# Nanobody design against avian beta-microseminoprotein

Target, beta-microseminoprotein (Aves): YCFQKINRPGESDEGCILDGKLYPFGEISRTENCYRCSCSRDAMRCCTLFHTPVGYNKEKCKVVFNKESCNYDVVQKDDPSKECFVYSRV

Starting nanobody (VHH): EVQLVESGGGLVQAGGSLRLFCAASGFTLSSYNTAWLRQAPGKRREWVAMIDRSGDLFYADSVKDRFTISRDNAKNTVSLQMNSLKPEDTAIYFCAAITGTGFQIPELYEHWGQGTQVTVSS

Folding the sequences together gives this model.
Amino acid sequence: YCFQKINRPGESDEGCILDGKLYPFGEISRTENCYRCSCSRDAMRCCTLFHTPVGYNKEKCKVVFNKESCNYDVVQKDDPSKECFVYSRV
Amino acid sequence: EVQLVESGGGLVQAGGSLRLFCAASGFTLSSYNTAWLRQAPGKRREWVAMIDRSGDLFYADSVKDRFTISRDNAKNTVSLQMNSLKPEDTAIYFCAAITGTGFQIPELYEHWGQGTQVTVSS
């Protein structure tokens, strides 16, 4: 999915700041939090590089983001070393 | 105890404006990323706008240039100014708080209000 971040006036003359990091004007193929972005003076428009789990047991399982793989894992709340079944992603 | 309470919902004509408010108690909103999400009848809950801890503003494409999110740290409130309202904006609007990434994913939000109804008639 995609979103727009509104840059503050005078925030940076050198690029966009997202999550405390400076990115240059133009196209950014992957940010630290796994977005593909375009950065202009007024705004930064980003889309996710990952799909989000939506079909799983929400009482026994939790979603954990892995920045290295740019992916969400779905793990057991009682034992995060064990995965949960995921039947749909968006 | 942590609570979020929405207000300001109602019936409005298409092209009109409405302002929603979210008051927090039991925690400081500036310590969280705070967002508005909405759910139309028969649809999945979807993210609308977010103000992060540092005060940066984030908008879904469907509402950019029409909606403005803001935070009042002194009153511990977040508001959503909704202009140029369309019938497709009709939904229950929720205020919610998150500390991590994935602010567009409803399942990752940690605190939720009860919601306030917004109805836009043609």

All structures here are modelled, and every statement about binding is a prediction computed from them, not a measurement.

## CDR2 and the far end of CDR3

Trial 1 introduces G55A in CDR2 and L108R in CDR3 (numbering is sequential along each chain). The variant is predicted to bind more weakly than the starting design, which remains the reference, the best design so far. Binder G55 only grazes target R8, and L108 has no stable partner. The mutant cannot be placed reliably, and these sparse contacts do not explain the loss.

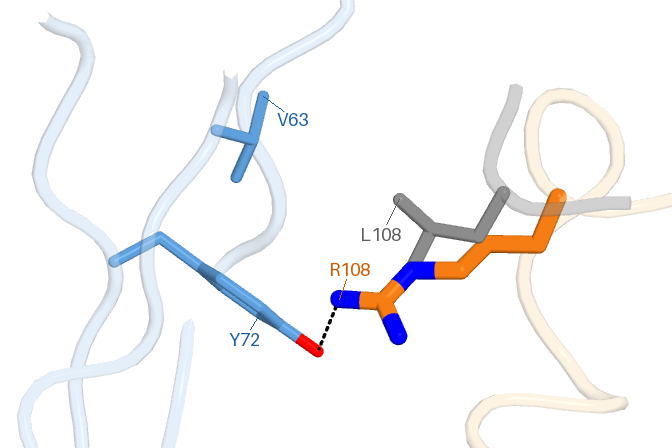
L108R near target V63 and Y72, with the old side chain gray, the new one orange and target residues blue. Each close-up shows one of several predicted models, with close polar atoms joined by dashes; some don't hold up in repeat predictions, and the text doesn't count them.

Trial 2 combines L57V in CDR2 with T101M and E107H in CDR3, and is expected to reduce affinity sharply. In the reference, binder L57 lies against target I6 and pairs with its backbone, E107 rests on target K58, and T101 brushes target N33. A shorter side chain at 57 or the loss of an acid beside a lysine could matter, but the variant has no dependable pose to inspect.

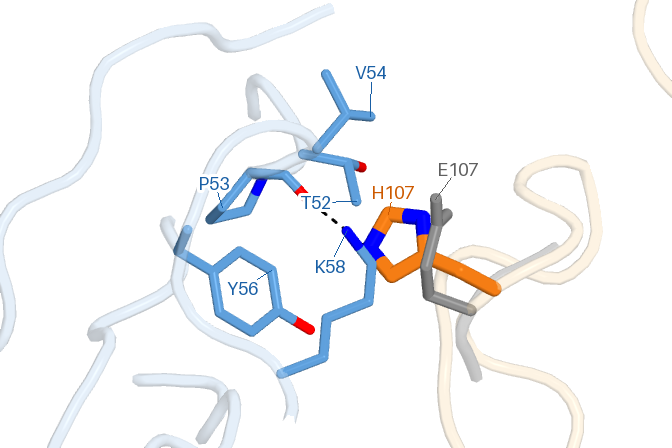
E107H beside target T52, P53, V54, Y56 and K58.

With L57N, Q104D and L108V, trial 3 is predicted to bind much more weakly. It replaces the leucine covering target I6 with a polar residue and puts a charge where binder Q104 meets target Y1. Both could be costly to bury, although the model settles on no clear binding mode.

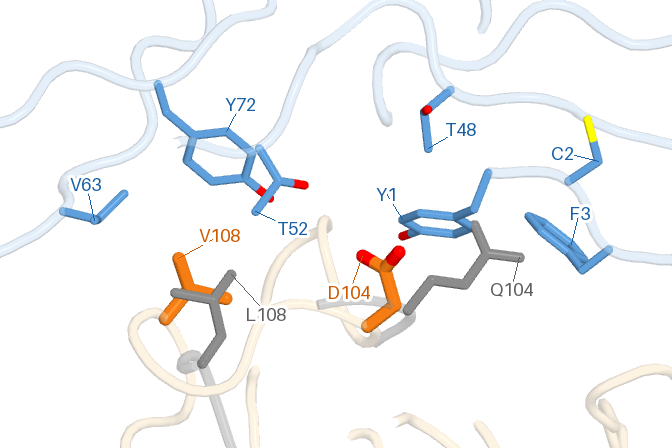
Q104D and L108V with target Y1, F3, T48, V63 and Y72.

## The N-terminal strand and the F65 patch

Trial 4 makes F58W in CDR2 and G102F and I105L in CDR3, and the result is predicted to bind more tightly. Binder W58 keeps the contacts with target F3, K5 and L18 and adds Q4. Where glycine only skimmed target Y72, F102 reaches target N33, C34, F65 and K67. L105 lies against target F50, F65 and Y72, whereas isoleucine met T52 and Y72.

Elsewhere, binder D56 gains a salt bridge to target K5 and binder D61 gains hydrogen bonds to target C2 and Q4, while L57 loses its backbone bond. Fuller coverage of nonpolar surface is a plausible cause, though no single mutation can take the credit. All three carry forward into the new reference.

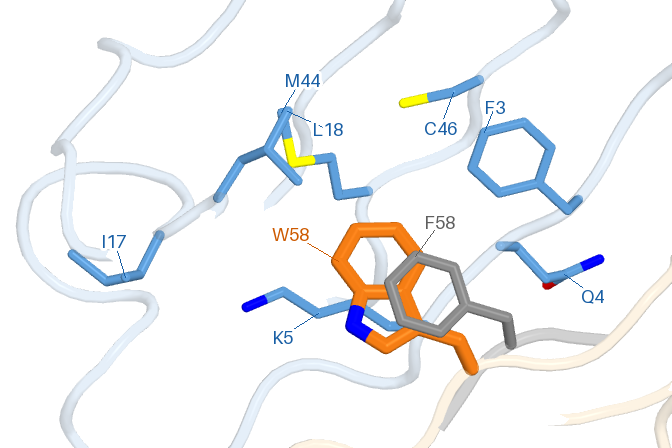
F58W among target F3, Q4, K5, L18 and M44.

In trial 5, Y59R in CDR2 and F102Y are expected to reduce affinity. Binder R59 keeps the backbone hydrogen bond to target Q4 and adds contact with target I6. Y102 still meets target F65 but trades N33, C34 and K67 for F50 and Y72. The added hydroxyl may fit poorly where phenylalanine sat, though binder W58 and D61 also lose contacts with target Q4.

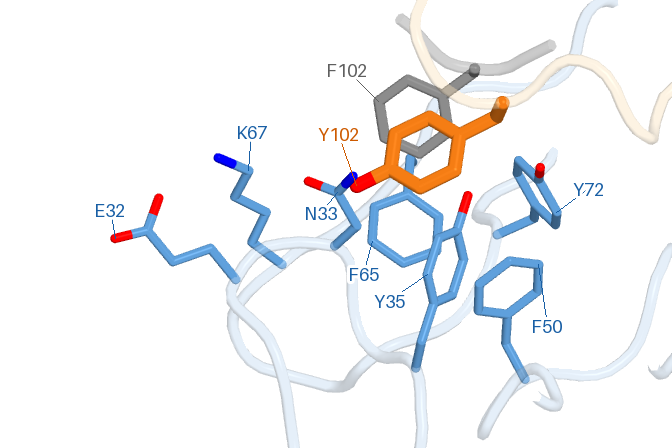
F102Y near target N33, F50, F65, K67 and Y72, with the old binder laid onto the new pose.

Trial 6 brings together R53T, D56Q and F103L, and predicted binding is far weaker. In the reference, binder D56 forms salt bridges with target K5 and R8, F103 sits against target F3 and Y35, and R53 hardly reaches target D19. Removing both a charge and an aromatic ring may weaken CDR2 and CDR3 at once, but no reliable pose confirms this.

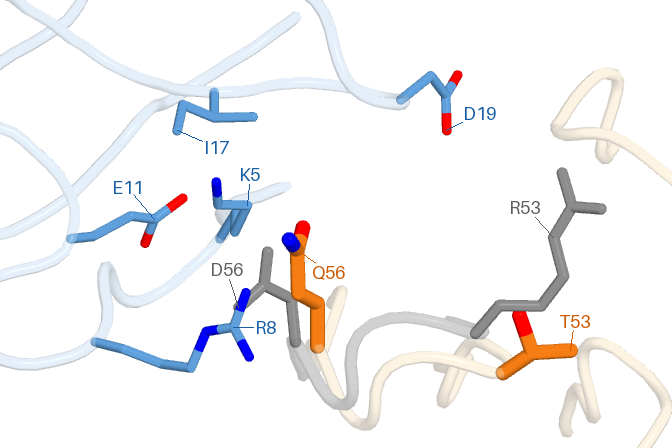
D56Q and R53T with target K5, R8, E11 and D19.

Trial 7 pairs D56Q with F102A and is also expected to reduce affinity greatly, leaving the binder's placement uncertain. Glutamine cannot form the salt bridges of D56, and alanine is too small to span the target surface from N33 to K67. D56Q has other mutations alongside it in both trials, so its own cost is unknown.

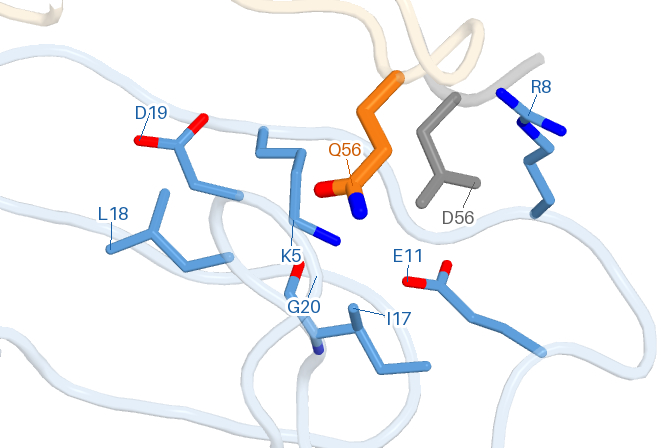
D56Q beside target K5, R8, E11, I17 and L18.

The trial 8 variant, F102L with Q104F, is predicted to bind much more weakly. Reference residue Q104 hydrogen-bonds to target Y1 and fits among target Y1, F3, Y35 and T48. A rigid phenyl ring cannot make that bond and may be the wrong shape, while leucine offers less surface at 102. Neither idea can be checked without a trustworthy pose.

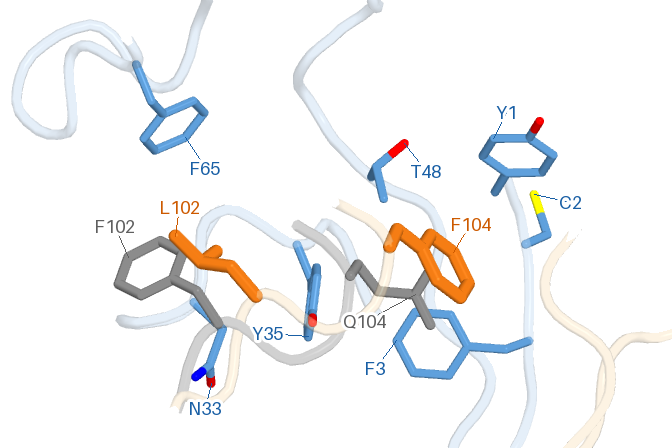
Q104F and F102L with target Y1, F3, N33, Y35, T48 and F65.

Trial 9 introduces Y59Q and F102R, which together are expected to enhance affinity. Binder Q59 retains the backbone pairing with target Q4 and adds another hydrogen bond to it. R102 gives up some of phenylalanine's packing but stays on target F65 and bonds to the backbone of target N33, as suits a long chain with a polar tip. Binder L57 regains its backbone bond to target I6, and Q104 bonds to target Y35. These polar contacts may outweigh the lost packing, and both mutations join the reference.

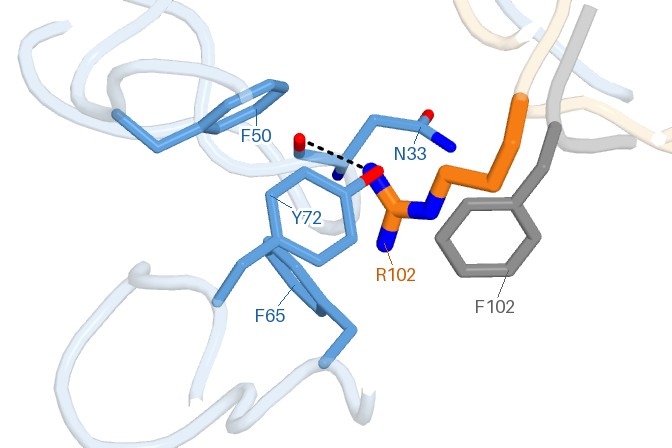
F102R near target N33, F50, F65 and Y72, with the old binder laid onto the new pose.

## The charged surface around target K5, R8 and E11

Trial 10 alters CDR2 with D52N, D56E and W58L, and the variant is predicted to bind far more weakly. Binder D52 has only a glancing contact with target K5. Glutamate keeps the charge at 56 but extends its reach, and leucine probably covers less of target F3, K5 and L18 than tryptophan does. The new contacts are too uncertain to assign a cause.

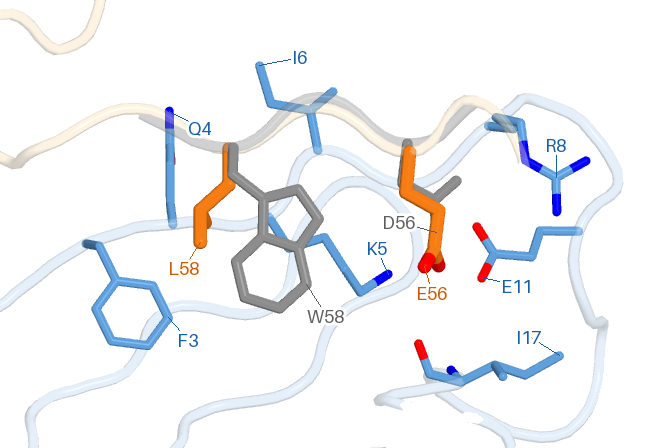
D56E and W58L near target F3, K5, R8 and E11, with the variant laid onto the earlier design's pose.

A large drop in affinity is expected from trial 11, which makes S54D, W58N and T101R. In the reference, binder S54 has a backbone hydrogen bond with target R8, and T101 touches target D19 and bonds to target N33. The new charges look complementary to R8 and D19, yet no convincing pose emerges. Losing tryptophan's broad face, or crowding position 101, may outweigh any attraction.

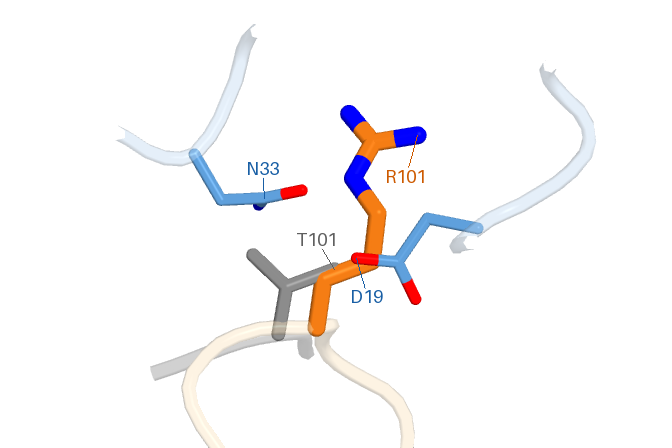
T101R beside target D19 and N33, with the variant laid onto the earlier design's pose.

Trial 12 combines G55F, D56R and R102H and leaves predicted affinity essentially unchanged, so the reference stays. Binder F55, like glycine, only grazes target R8. R56 lies against the like-charged target K5 and R8 but forms a salt bridge with target E11. H102 keeps target F65 and exchanges the bond to N33 for one to Y72. This mixed-charge surface seems able to accept either sign at 56, though the accompanying mutations could mask a cost.

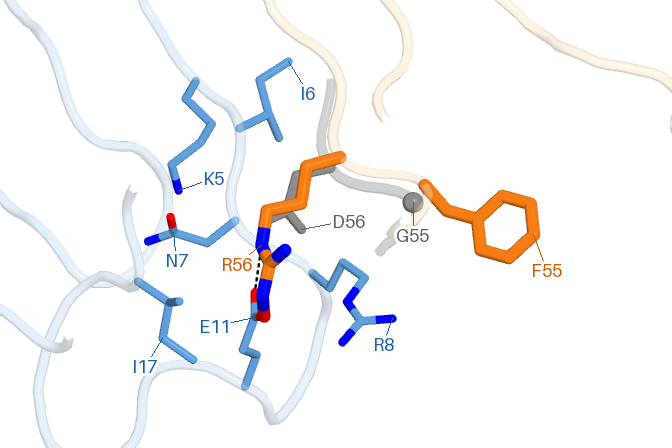
D56R and G55F with target K5, I6, R8 and E11.

## CDR3 and the surface around target Y35

Trial 13 makes T101G, R102F and Q104M, and is predicted to bind much more tightly. In place of threonine's contacts with target D19 and N33, G101 makes backbone hydrogen bonds to target D19 and Y35. F102 again covers target N33, C34, F65 and K67. M104 loses glutamine's bond to Y35 but extends its packing from target Y1 to F3, Y35, T48 and F50.

Framework residue E46 also gains a hydrogen bond to target Y1, while binder L57 loses its backbone bond and Q59 its extra bond. Glycine may let the loop approach more closely while flexible methionine fills an aromatic hollow. All three mutations enter the reference, with their separate contributions unresolved.

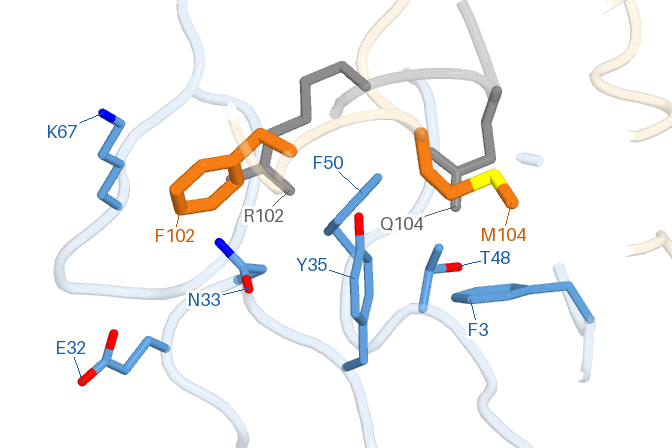
Q104M and R102F among target F3, N33, Y35, T48, F50 and K67.

In trial 14, M104F and L105N are expected to reduce affinity substantially. Binder F104 keeps target Y1, Y35 and T48 but misses F3 and F50. N105 leaves the aromatic cluster of target F50, F65 and Y72 and merely brushes target T52. The result suggests that shape matters at 104, that nonpolar character matters at 105, or both.

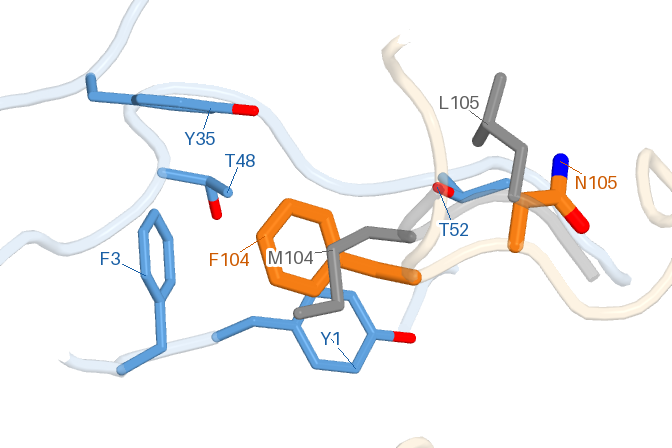
M104F and L105N near target Y1, F3, Y35, T48 and T52, with the old binder laid onto the new pose.

Trial 15 restores two starting residues through F102G and M104Q, and the design is predicted to bind far more weakly. The pose shifts, G102 has only a marginal contact with target Y72, and Q104 retains just target Y1 from methionine's partners. This supports F102 and M104, taken as a pair, as anchors for CDR3.

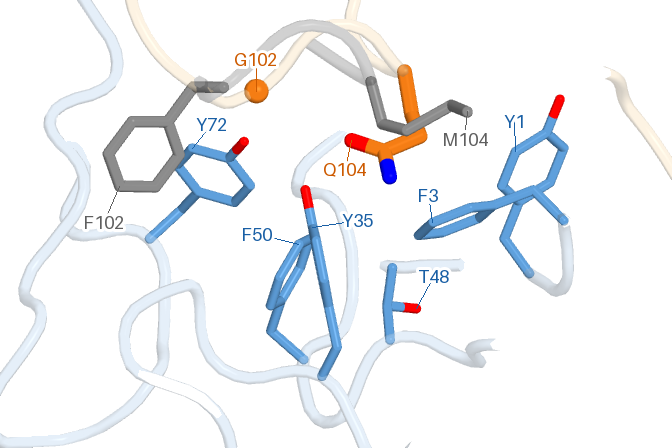
M104Q and F102G near target Y1, F3, Y35, F50 and Y72, with the old binder laid onto the new pose.

For trial 16, the mutations are Q59Y, G101S and F102L, and weaker binding is predicted. Binder Y59 preserves the backbone pairing with target Q4. S101 touches target D19, but its backbone bonds to target N33 instead of D19 and Y35. L102 holds target N33 and F65 while losing C34 and K67. Binder F103 also loses its backbone bond to target Y35, and M104 leaves target F50, suggesting a less snug loop.

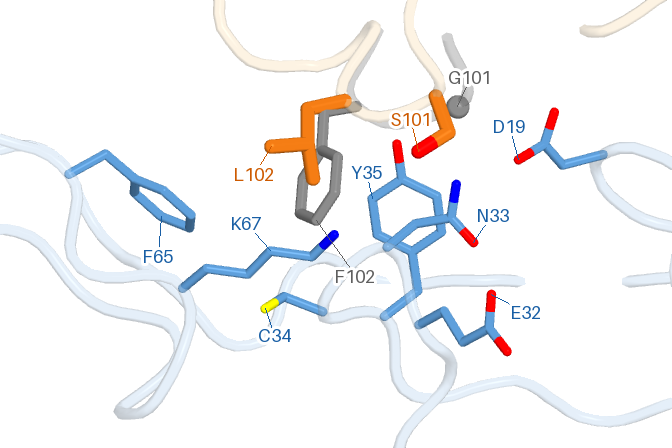
F102L and G101S with target D19, N33, C34, Y35, F65 and K67.

Trial 17 combines G101S and F102L with W58F, and is expected to reduce affinity sharply. Positions 101 and 102 lose the same contacts as in trial 16. Binder F58 keeps target F3, K5 and L18 but no longer reaches Q4 or M44, and framework contacts with target Y1 and Q4 thin out. The steeper decline points to a benefit from tryptophan, although the two trials also differ at 59.

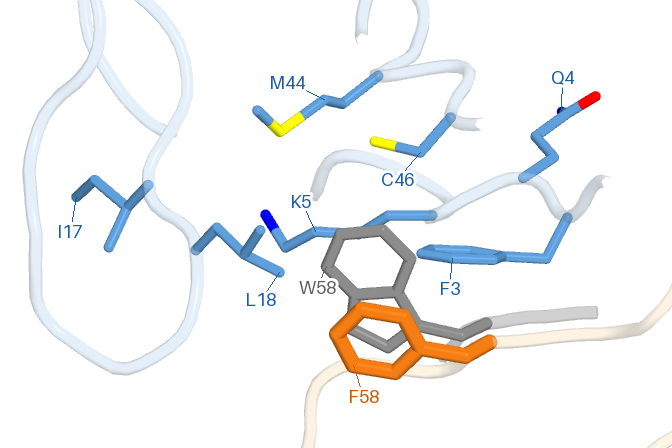
W58F among target F3, Q4, K5, L18 and M44.

## The whole interface

The best design comes from trial 13 and is predicted to bind much more tightly than the start. It carries F58W, Y59Q, T101G, G102F, Q104M and I105L.

Final sequence: EVQLVESGGGLVQAGGSLRLFCAASGFTLSSYNTAWLRQAPGKRREWVAMIDRSGDLWQADSVKDRFTISRDNAKNTVSLQMNSLKPEDTAIYFCAAITGGFFMLPELYEHWGQGTQVTVSS

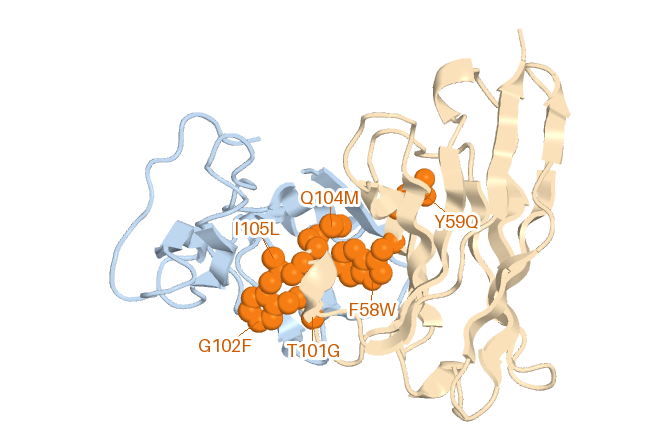
The final complex, with the target pale blue, the binder pale orange and side chains that differ from the start as orange spheres.

Along the target's N-terminal strand, the predictions favor a broad aromatic side chain at binder position 58, where tryptophan covers target F3, Q4, K5, L18 and M44. Binder Q59 and D61 pair with the backbone of target Q4 and C2, a bond that at 59 survives every side chain tried. Framework residues E46, W47 and A60 surround target Y1. Binder D56 bridges to target K5 and R8, though arginine is tolerated there in one combination.

In CDR3, the predictions favor glycine at 101, with its backbone bonded to target D19 and Y35, followed by a nonpolar run. Phenylalanine at 102 spans target N33, C34, F65 and K67, although arginine also serves in an earlier setting. Phenylalanine at 103 meets target F3 and Y35, flexible methionine at 104 fits between the target's aromatic rings, and leucine at 105 covers target F50, F65 and Y72.

The predictions argue against smaller residues at 58, small residues or leucine at 102, a phenyl ring or an acid at 104, and a small polar residue at 105. Each of these preferences is inferred from mutations made in combination.